Mutating a minibinder against a HEPN domain protein

A histidine sits among methionines and leucines on a helical face of the target, a MAE-28990/MAE-18760-like HEPN domain-containing protein. Its ring offers our 66-residue minibinder both a packing surface and a hydrogen-bonding partner.

Target sequence: MSNKEILGELEEKFKTMKKELGFRASLDELDEAFFVRDALLSARFVSEKLSRQICSRIIETYMVWTNYLHSLIMPNPGHMLNMNESKMFNEEEKRALLGLLSKSMELTSRNNLIGLTKDKKEEAKFIDNALNFWVKSFKPEMIKVVTKINENWKSN

Starting binder: DEEMTEEERERLKKRLAPEMEEVNSMFMSVLESYLNNGGSGDPDEAQRVVDLYYSFNNRVMWVIQQ

Predicted starting complex, target first:
Amino acid sequence: MSNKEILGELEEKFKTMKKELGFRASLDELDEAFFVRDALLSARFVSEKLSRQICSRIIETYMVWTNYLHSLIMPNPGHMLNMNESKMFNEEEKRALLGLLSKSMELTSRNNLIGLTKDKKEEAKFIDNALNFWVKSFKPEMIKVVTKINENWKSN
Amino acid sequence: DEEMTEEERERLKKRLAPEMEEVNSMFMSVLESYLNNGGSGDPDEAQRVVDLYYSFNNRVMWVIQQ
């Protein structure tokens, strides 16, 4: 299958799935946040259970960032970059990051329960909630983190 | 399209939901304790909890994809 064929199938199946589940997130919004198109091109197929494929991609994104966030709060002593970056943040800043991490963990748990129960109504809410949390809170806070790290490296 | 029965799903949920909450609580507790103790703590114990969190979630994700 060509890339155009995979992306065309994604667009078509997404439109149908969105109508059936009733969530508001657009494919472009989900792609901007979670790289949905790249993930499906890498997989070389569009699942008949597309909503689960998208939810898995959403959680993979959050788990990568969760792993990074915990290392800023509680760095691995054998990893000098973790130690150096963690020192750039004070206790108040680290507690704010802990709050962000906690909410990410709640999303992960919610997806696990949805997968176990096959609750399509909760799945639709999850997709919208995960996108909203990313746009409204997670990404803006990560931009602040990256900006601070970049400014500290320039000062040294 | 292999589906678990409703009974199997409910049994699995009853077992995994409290374990998931416990693992999440342990992970948060280690991080909060680390911050409360001025950035000091037992790094080996902390790493075991981190490993447990990711191992548990990877196993659950594998189960729900089957």

That histidine is the target's His70. The binder's first helix lays Phe27 and Leu31 against it, and runs from target Thr117 at one end to target Arg95 at the other. The second helix brings Val50 to His70 and continues past target Met63 and Asn112 to Ser56. Nothing here is measured in a lab: the structures and the effect of each binder mutation are computed predictions.

The first trial changes Met28 to Leu, and the modelled interface improves. In the first helix, methionine touches target Leu98, Ser102 and Met105, whereas leucine keeps Ser102 and Met105 only. A less flexible hydrophobic side chain may settle more cheaply here, although binder Arg9 also gains hydrogen bonds to the target backbone at Thr117 and Lys118. This variant becomes the working design.

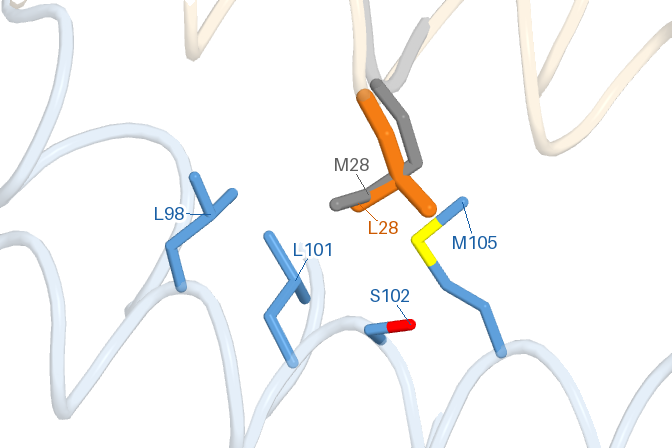
Met28 to Leu, with the old side chain gray, the new one orange, and target Leu98, Leu101, Ser102 and Met105 blue. Only one of the repeated predictions is pictured each time, with dashes for its possible hydrogen bonds; only those that persist from model to model count as bonds in the text.

Trial 2 combines Arg9 to Lys, Asn24 to Ile and Asn36 to Met, and ranks far lower. In the working design, these first-helix residues all make hydrogen bonds to the target: Arg9 to the Thr117 and Lys118 backbone, Asn24 to Ser109 and the Met105 backbone, and Asn36 to Arg95. Isoleucine and methionine cannot replace an amide's bonding, which may matter, but the variant cannot be placed reliably.

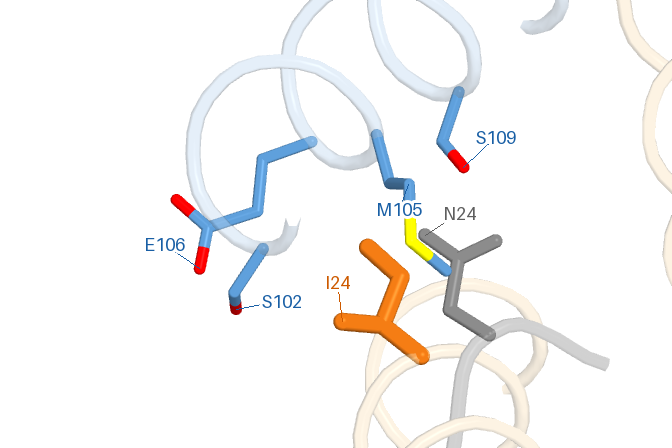
Asn24 to Ile, laid onto the earlier pose, near target Met105 and Ser109.

With Tyr34 to Arg, Asn57 to Tyr and Asn58 to Ala, trial 3 is expected to be a much weaker binder. Tyr34 normally covers target Ile73, Met74 and Pro75, Asn57 hydrogen-bonds to target Asn112, and Asn58 only grazes target Met63. The new pose is uncertain, so charge on a nonpolar patch and crowding near Asn112 are only possible explanations.

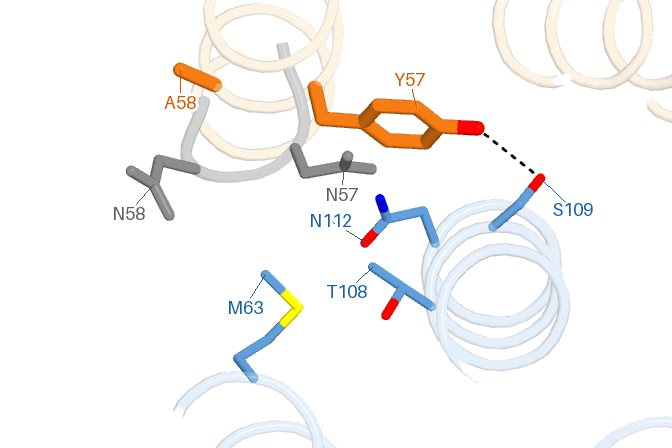
Asn57 to Tyr and Asn58 to Ala, with target Met63, Thr108 and Asn112.

Trial 4, Leu12 to Lys, Val30 to Ile and Leu35 to Phe, underperforms badly in silico. On the target, Leu12 meets Thr117, Val30 meets Met74, and Leu35 meets Ile73, Lys94 and Arg95. Added charge or bulk could disturb this first-helix packing, but no trustworthy pose emerges to show how.

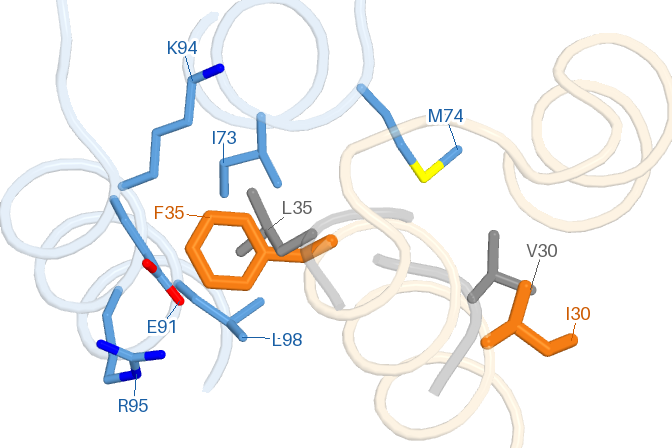
Leu35 to Phe and Val30 to Ile, with target Ile73, Met74, Lys94 and Arg95.

Tyr53 to Trp, in trial 5, is expected to hurt. The second-helix tyrosine rests against target Met105, and tryptophan additionally reaches Met63, Thr66 and Thr108. The larger ring touches more of the target but perhaps fits less comfortably.

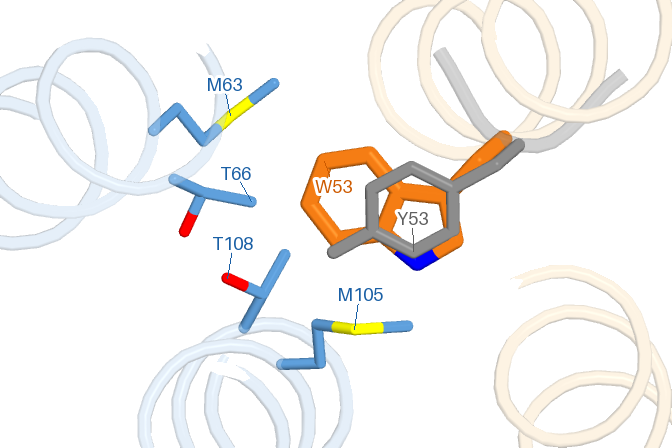
Tyr53 to Trp among target Met63, Thr66, Met105 and Thr108.

Trial 6 makes Met4 to Leu, Lys13 to Pro and Leu31 to Glu, and the ranking is essentially unchanged. Binder position 4, in a loop, lets go of target Thr117. Pro13 lies against target Leu116 and Thr117 without lysine's salt bridge to Asp119. Glu31 trades contact with target Ile73 and Met74 for a hydrogen bond to His70. Gains and losses may cancel, and none of these mutations is kept.

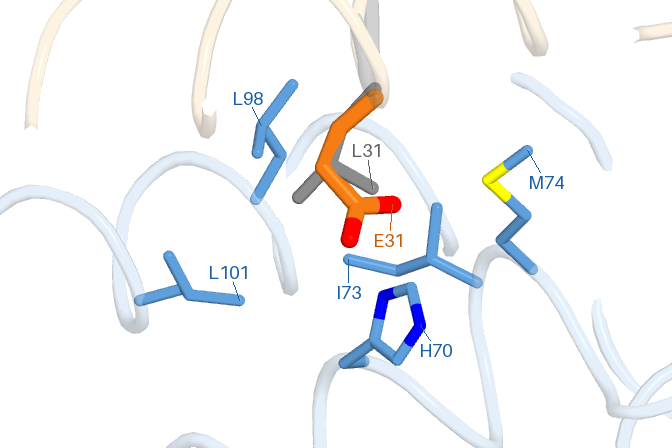
Leu31 to Glu beside target His70, Ile73, Met74 and Leu98.

In trial 7, Leu31 to Tyr, the modelled interface deteriorates sharply. Leucine nestles among target Ile73, Met74 and Leu98. Tyrosine leaves Ile73, reaches Leu101 and hydrogen-bonds to His70, while binder Phe27 loses that histidine and binder Val30 loses Met74. Since the glutamate variant also bonds to His70 without a net penalty, the ring's bulk is the likelier problem.

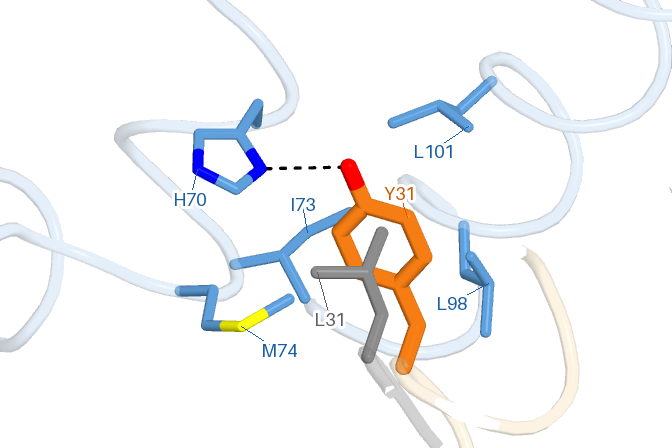
Leu31 to Tyr with target His70, Ile73, Met74, Leu98 and Leu101.

Arg9 to Glu, Asn24 to Ile and Asn36 to Tyr make up trial 8, which ranks far lower. The original hydrogen-bonding groups facing target Thr117, Ser109 and Arg95 are replaced, and Glu9 would put negative charge near target Asp119. As in trial 2, the placement is unreliable. Both variants carry Ile24, but neither isolates it.

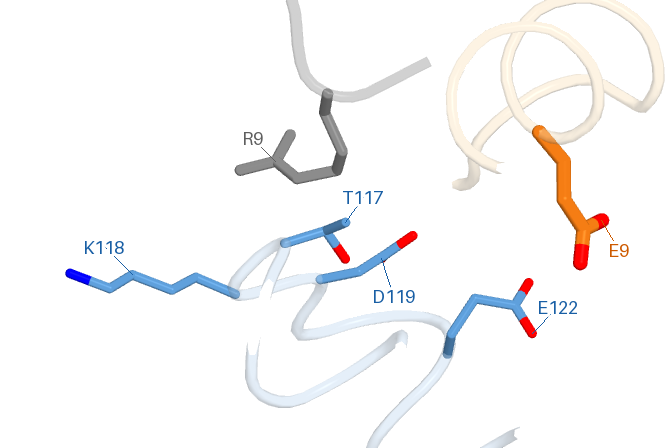
Arg9 to Glu, laid onto the earlier pose, near target Thr117, Lys118, Asp119 and Glu122.

Trial 9 brings Asn37 to Thr, Met61 to Glu and Gln65 to Asn, and outperforms the working design in silico. Position 37 has no lasting target contact either way. Near the end of the second helix, Glu61 exchanges methionine's packing against target Ile59 for a hydrogen bond to Ser56, and Asn65 preserves glutamine's bond to that serine. A polar partner plausibly suits this hydroxyl, though no single mutation can take the credit. All three join Leu28 in the working design.

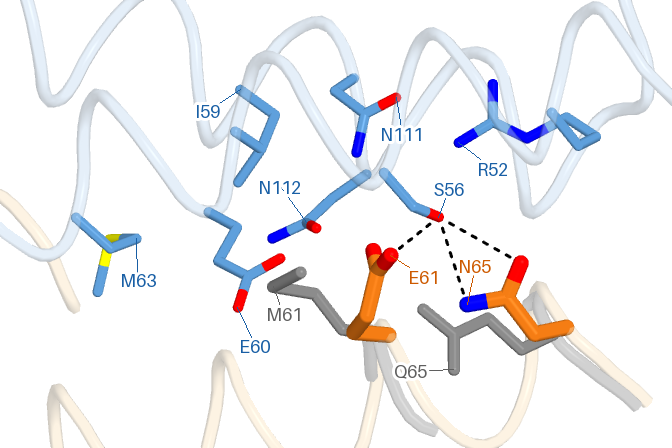
Met61 to Glu and Gln65 to Asn near target Arg52, Ser56 and Ile59.

Val50 to Phe, in trial 10, is expected to hurt considerably. The second-helix valine touches target His70, and phenylalanine extends to Thr66 and Asn67 as well. Far away, binder Arg9 loses its hydrogen bond to target Thr117, suggesting that the ring shifts how the binder sits.

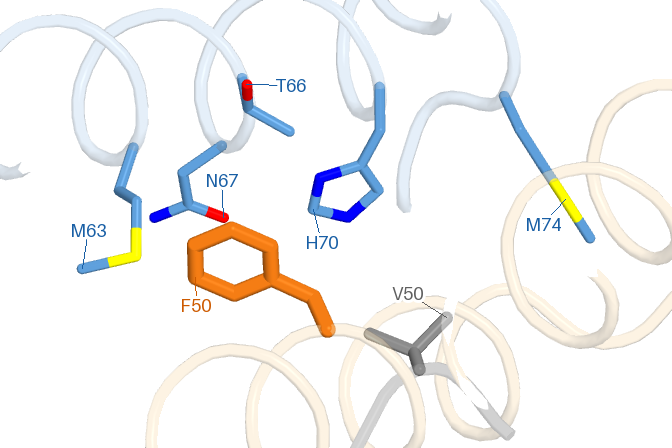
Val50 to Phe beside target Thr66, Asn67 and His70.

Trial 11, with Met20 to Gln, Pro43 to Ile and Asn57 to Gln, ranks lower. In the first helix, Gln20 hydrogen-bonds to target Asn112 but gives up methionine's contact with Leu113. In the second, Ile43 newly touches target Met74 and Pro77, while Gln57 keeps the Asn112 bond and moves from target Thr108 to Met63. Lost hydrophobic packing could contribute, as could binder Asn24 losing its bond to the target backbone.

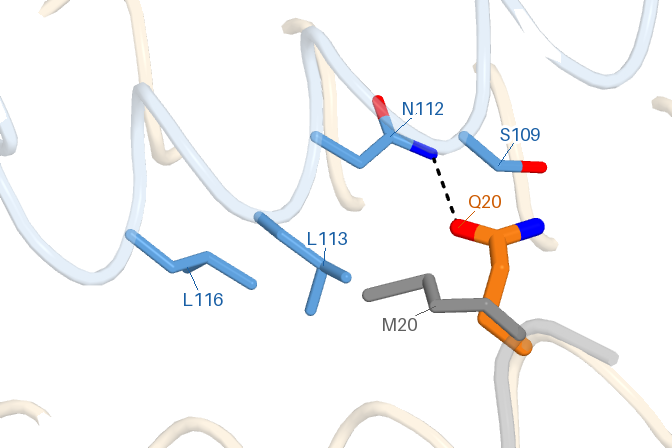
Met20 to Gln with target Ser109, Asn112, Leu113 and Leu116.

Trial 12 applies Leu31 to Tyr to the updated working design, giving what is expected to be a much weaker binder. Tyrosine again bonds to target His70, and binder Phe27 again loses it. This time Tyr31 retains target Ile73 while binder Tyr34 loses it, which also fits crowding.

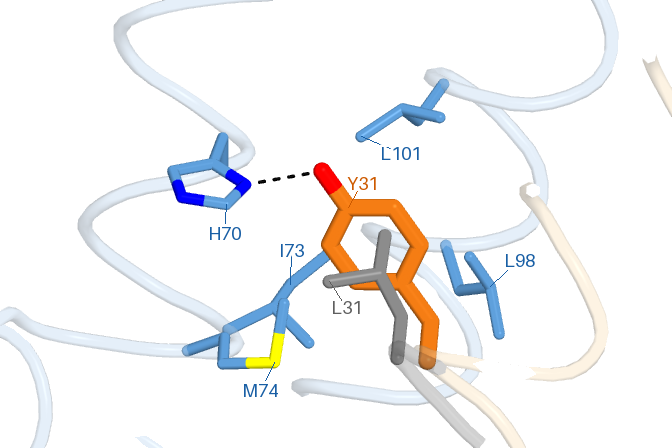
Leu31 to Tyr among target His70, Ile73, Met74 and Leu98.

Under Leu12 to Met, Glu32 to Phe and Glu61 to Asp, in trial 13, the modelled interface deteriorates greatly. Met12 adds contact with target Leu116, but Phe32 trades a salt bridge with target Arg95 for packing against Leu98, and the shorter Asp61 scarcely reaches target Ser56. The lost polar links are plausible causes, though their shares cannot be separated.

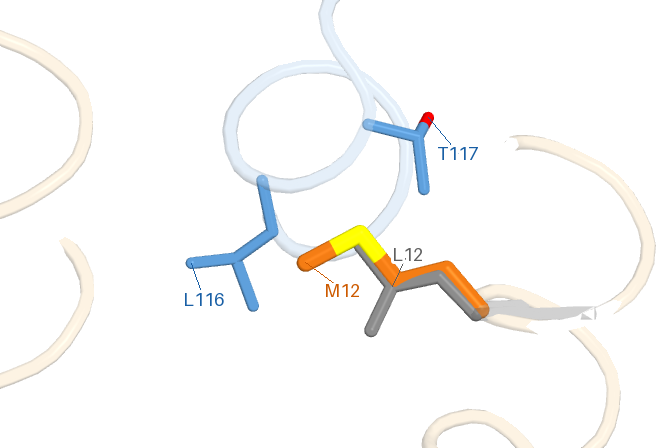
Leu12 to Met beside target Leu116 and Thr117.

Trial 14 joins Phe27 to Leu, Leu31 to Tyr and Val50 to Phe, and underperforms in silico. Leu27 keeps target Met105 but leaves His70, which both new rings touch. The drop is smaller than with either ring alone, so leucine may free some room, although it is never tested separately.

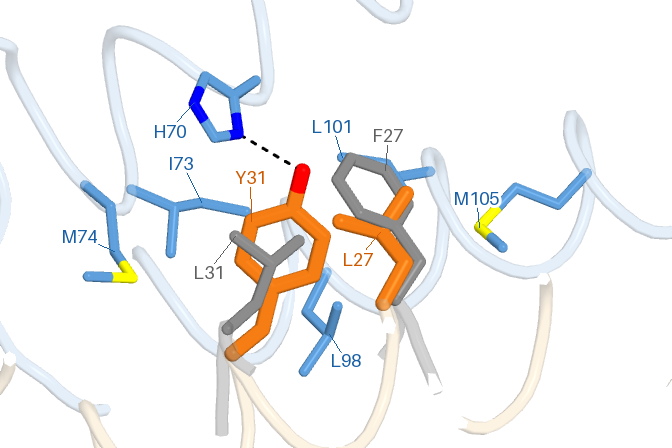
Leu31 to Tyr and Phe27 to Leu, with target His70, Leu98 and Met105.

Leu31 to Tyr, Val50 to Phe and Asn57 to Gln, in trial 15, rank far lower. Gln57 preserves asparagine's contacts with target Thr108 and Asn112. Both new rings meet target His70, while binder Phe27 loses it and binder Tyr34 loses target Ile73 and Pro75. Crowding around the histidine is again a reasonable reading.

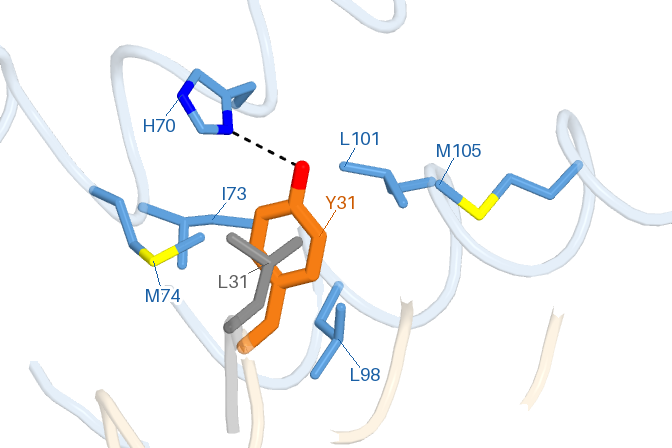
Leu31 to Tyr with target His70, Ile73, Met74 and Met105.

Trial 16 puts Tyr53 to Trp into the current working design, where it is expected to hurt. Tryptophan again spreads from target Met105 to Met63, Thr66 and Thr108, and here binder Arg9 loses its bond to target Thr117. The extra local contacts do not by themselves explain the drop.

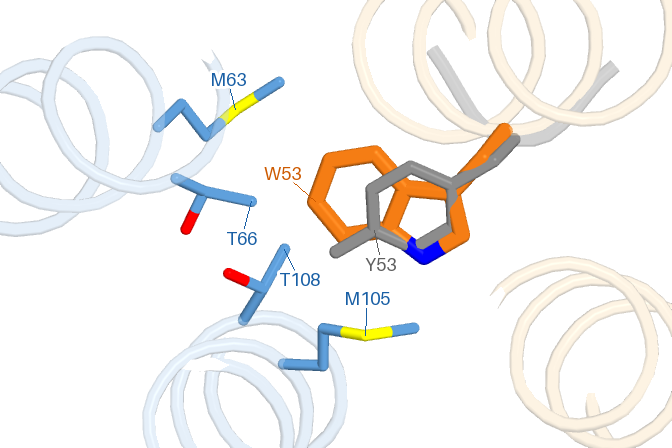
Tyr53 to Trp beside target Met63, Thr66, Met105 and Thr108.

The best design is that of trial 9, carrying Met28 to Leu, Asn37 to Thr, Met61 to Glu and Gln65 to Asn. It ranks far higher than the start, and its interface is predicted with confidence.

Final binder: DEEMTEEERERLKKRLAPEMEEVNSMFLSVLESYLNTGGSGDPDEAQRVVDLYYSFNNRVEWVINQ

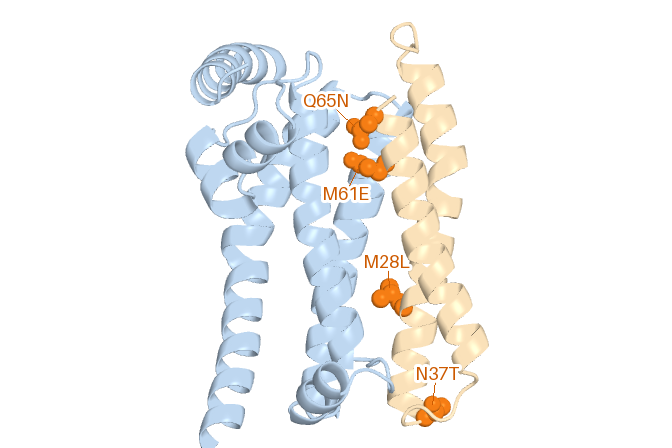
The final complex, with the target pale blue, the binder pale orange and the mutated side chains as orange spheres.

The predictions favor a hydrophobic centre that is filled without crowding. Binder Phe27, Leu31, Tyr34 and Val50 cover the patch around target His70, Ile73 and Met74, while binder Leu28 and Tyr53 meet target Met105. Around this centre, the favored design has polar side chains that reach their target partners: Arg9 to the Thr117 backbone, Asn24 to Ser109, Glu32 and Asn36 to Arg95, Asn57 to Asn112, and Glu61 and Asn65 to Ser56. The case for keeping these rests on combined mutations. The clearest things to avoid are larger aromatics, namely tyrosine at binder position 31, phenylalanine at 50 and tryptophan at 53, each of which touches more of the target yet is predicted to weaken binding.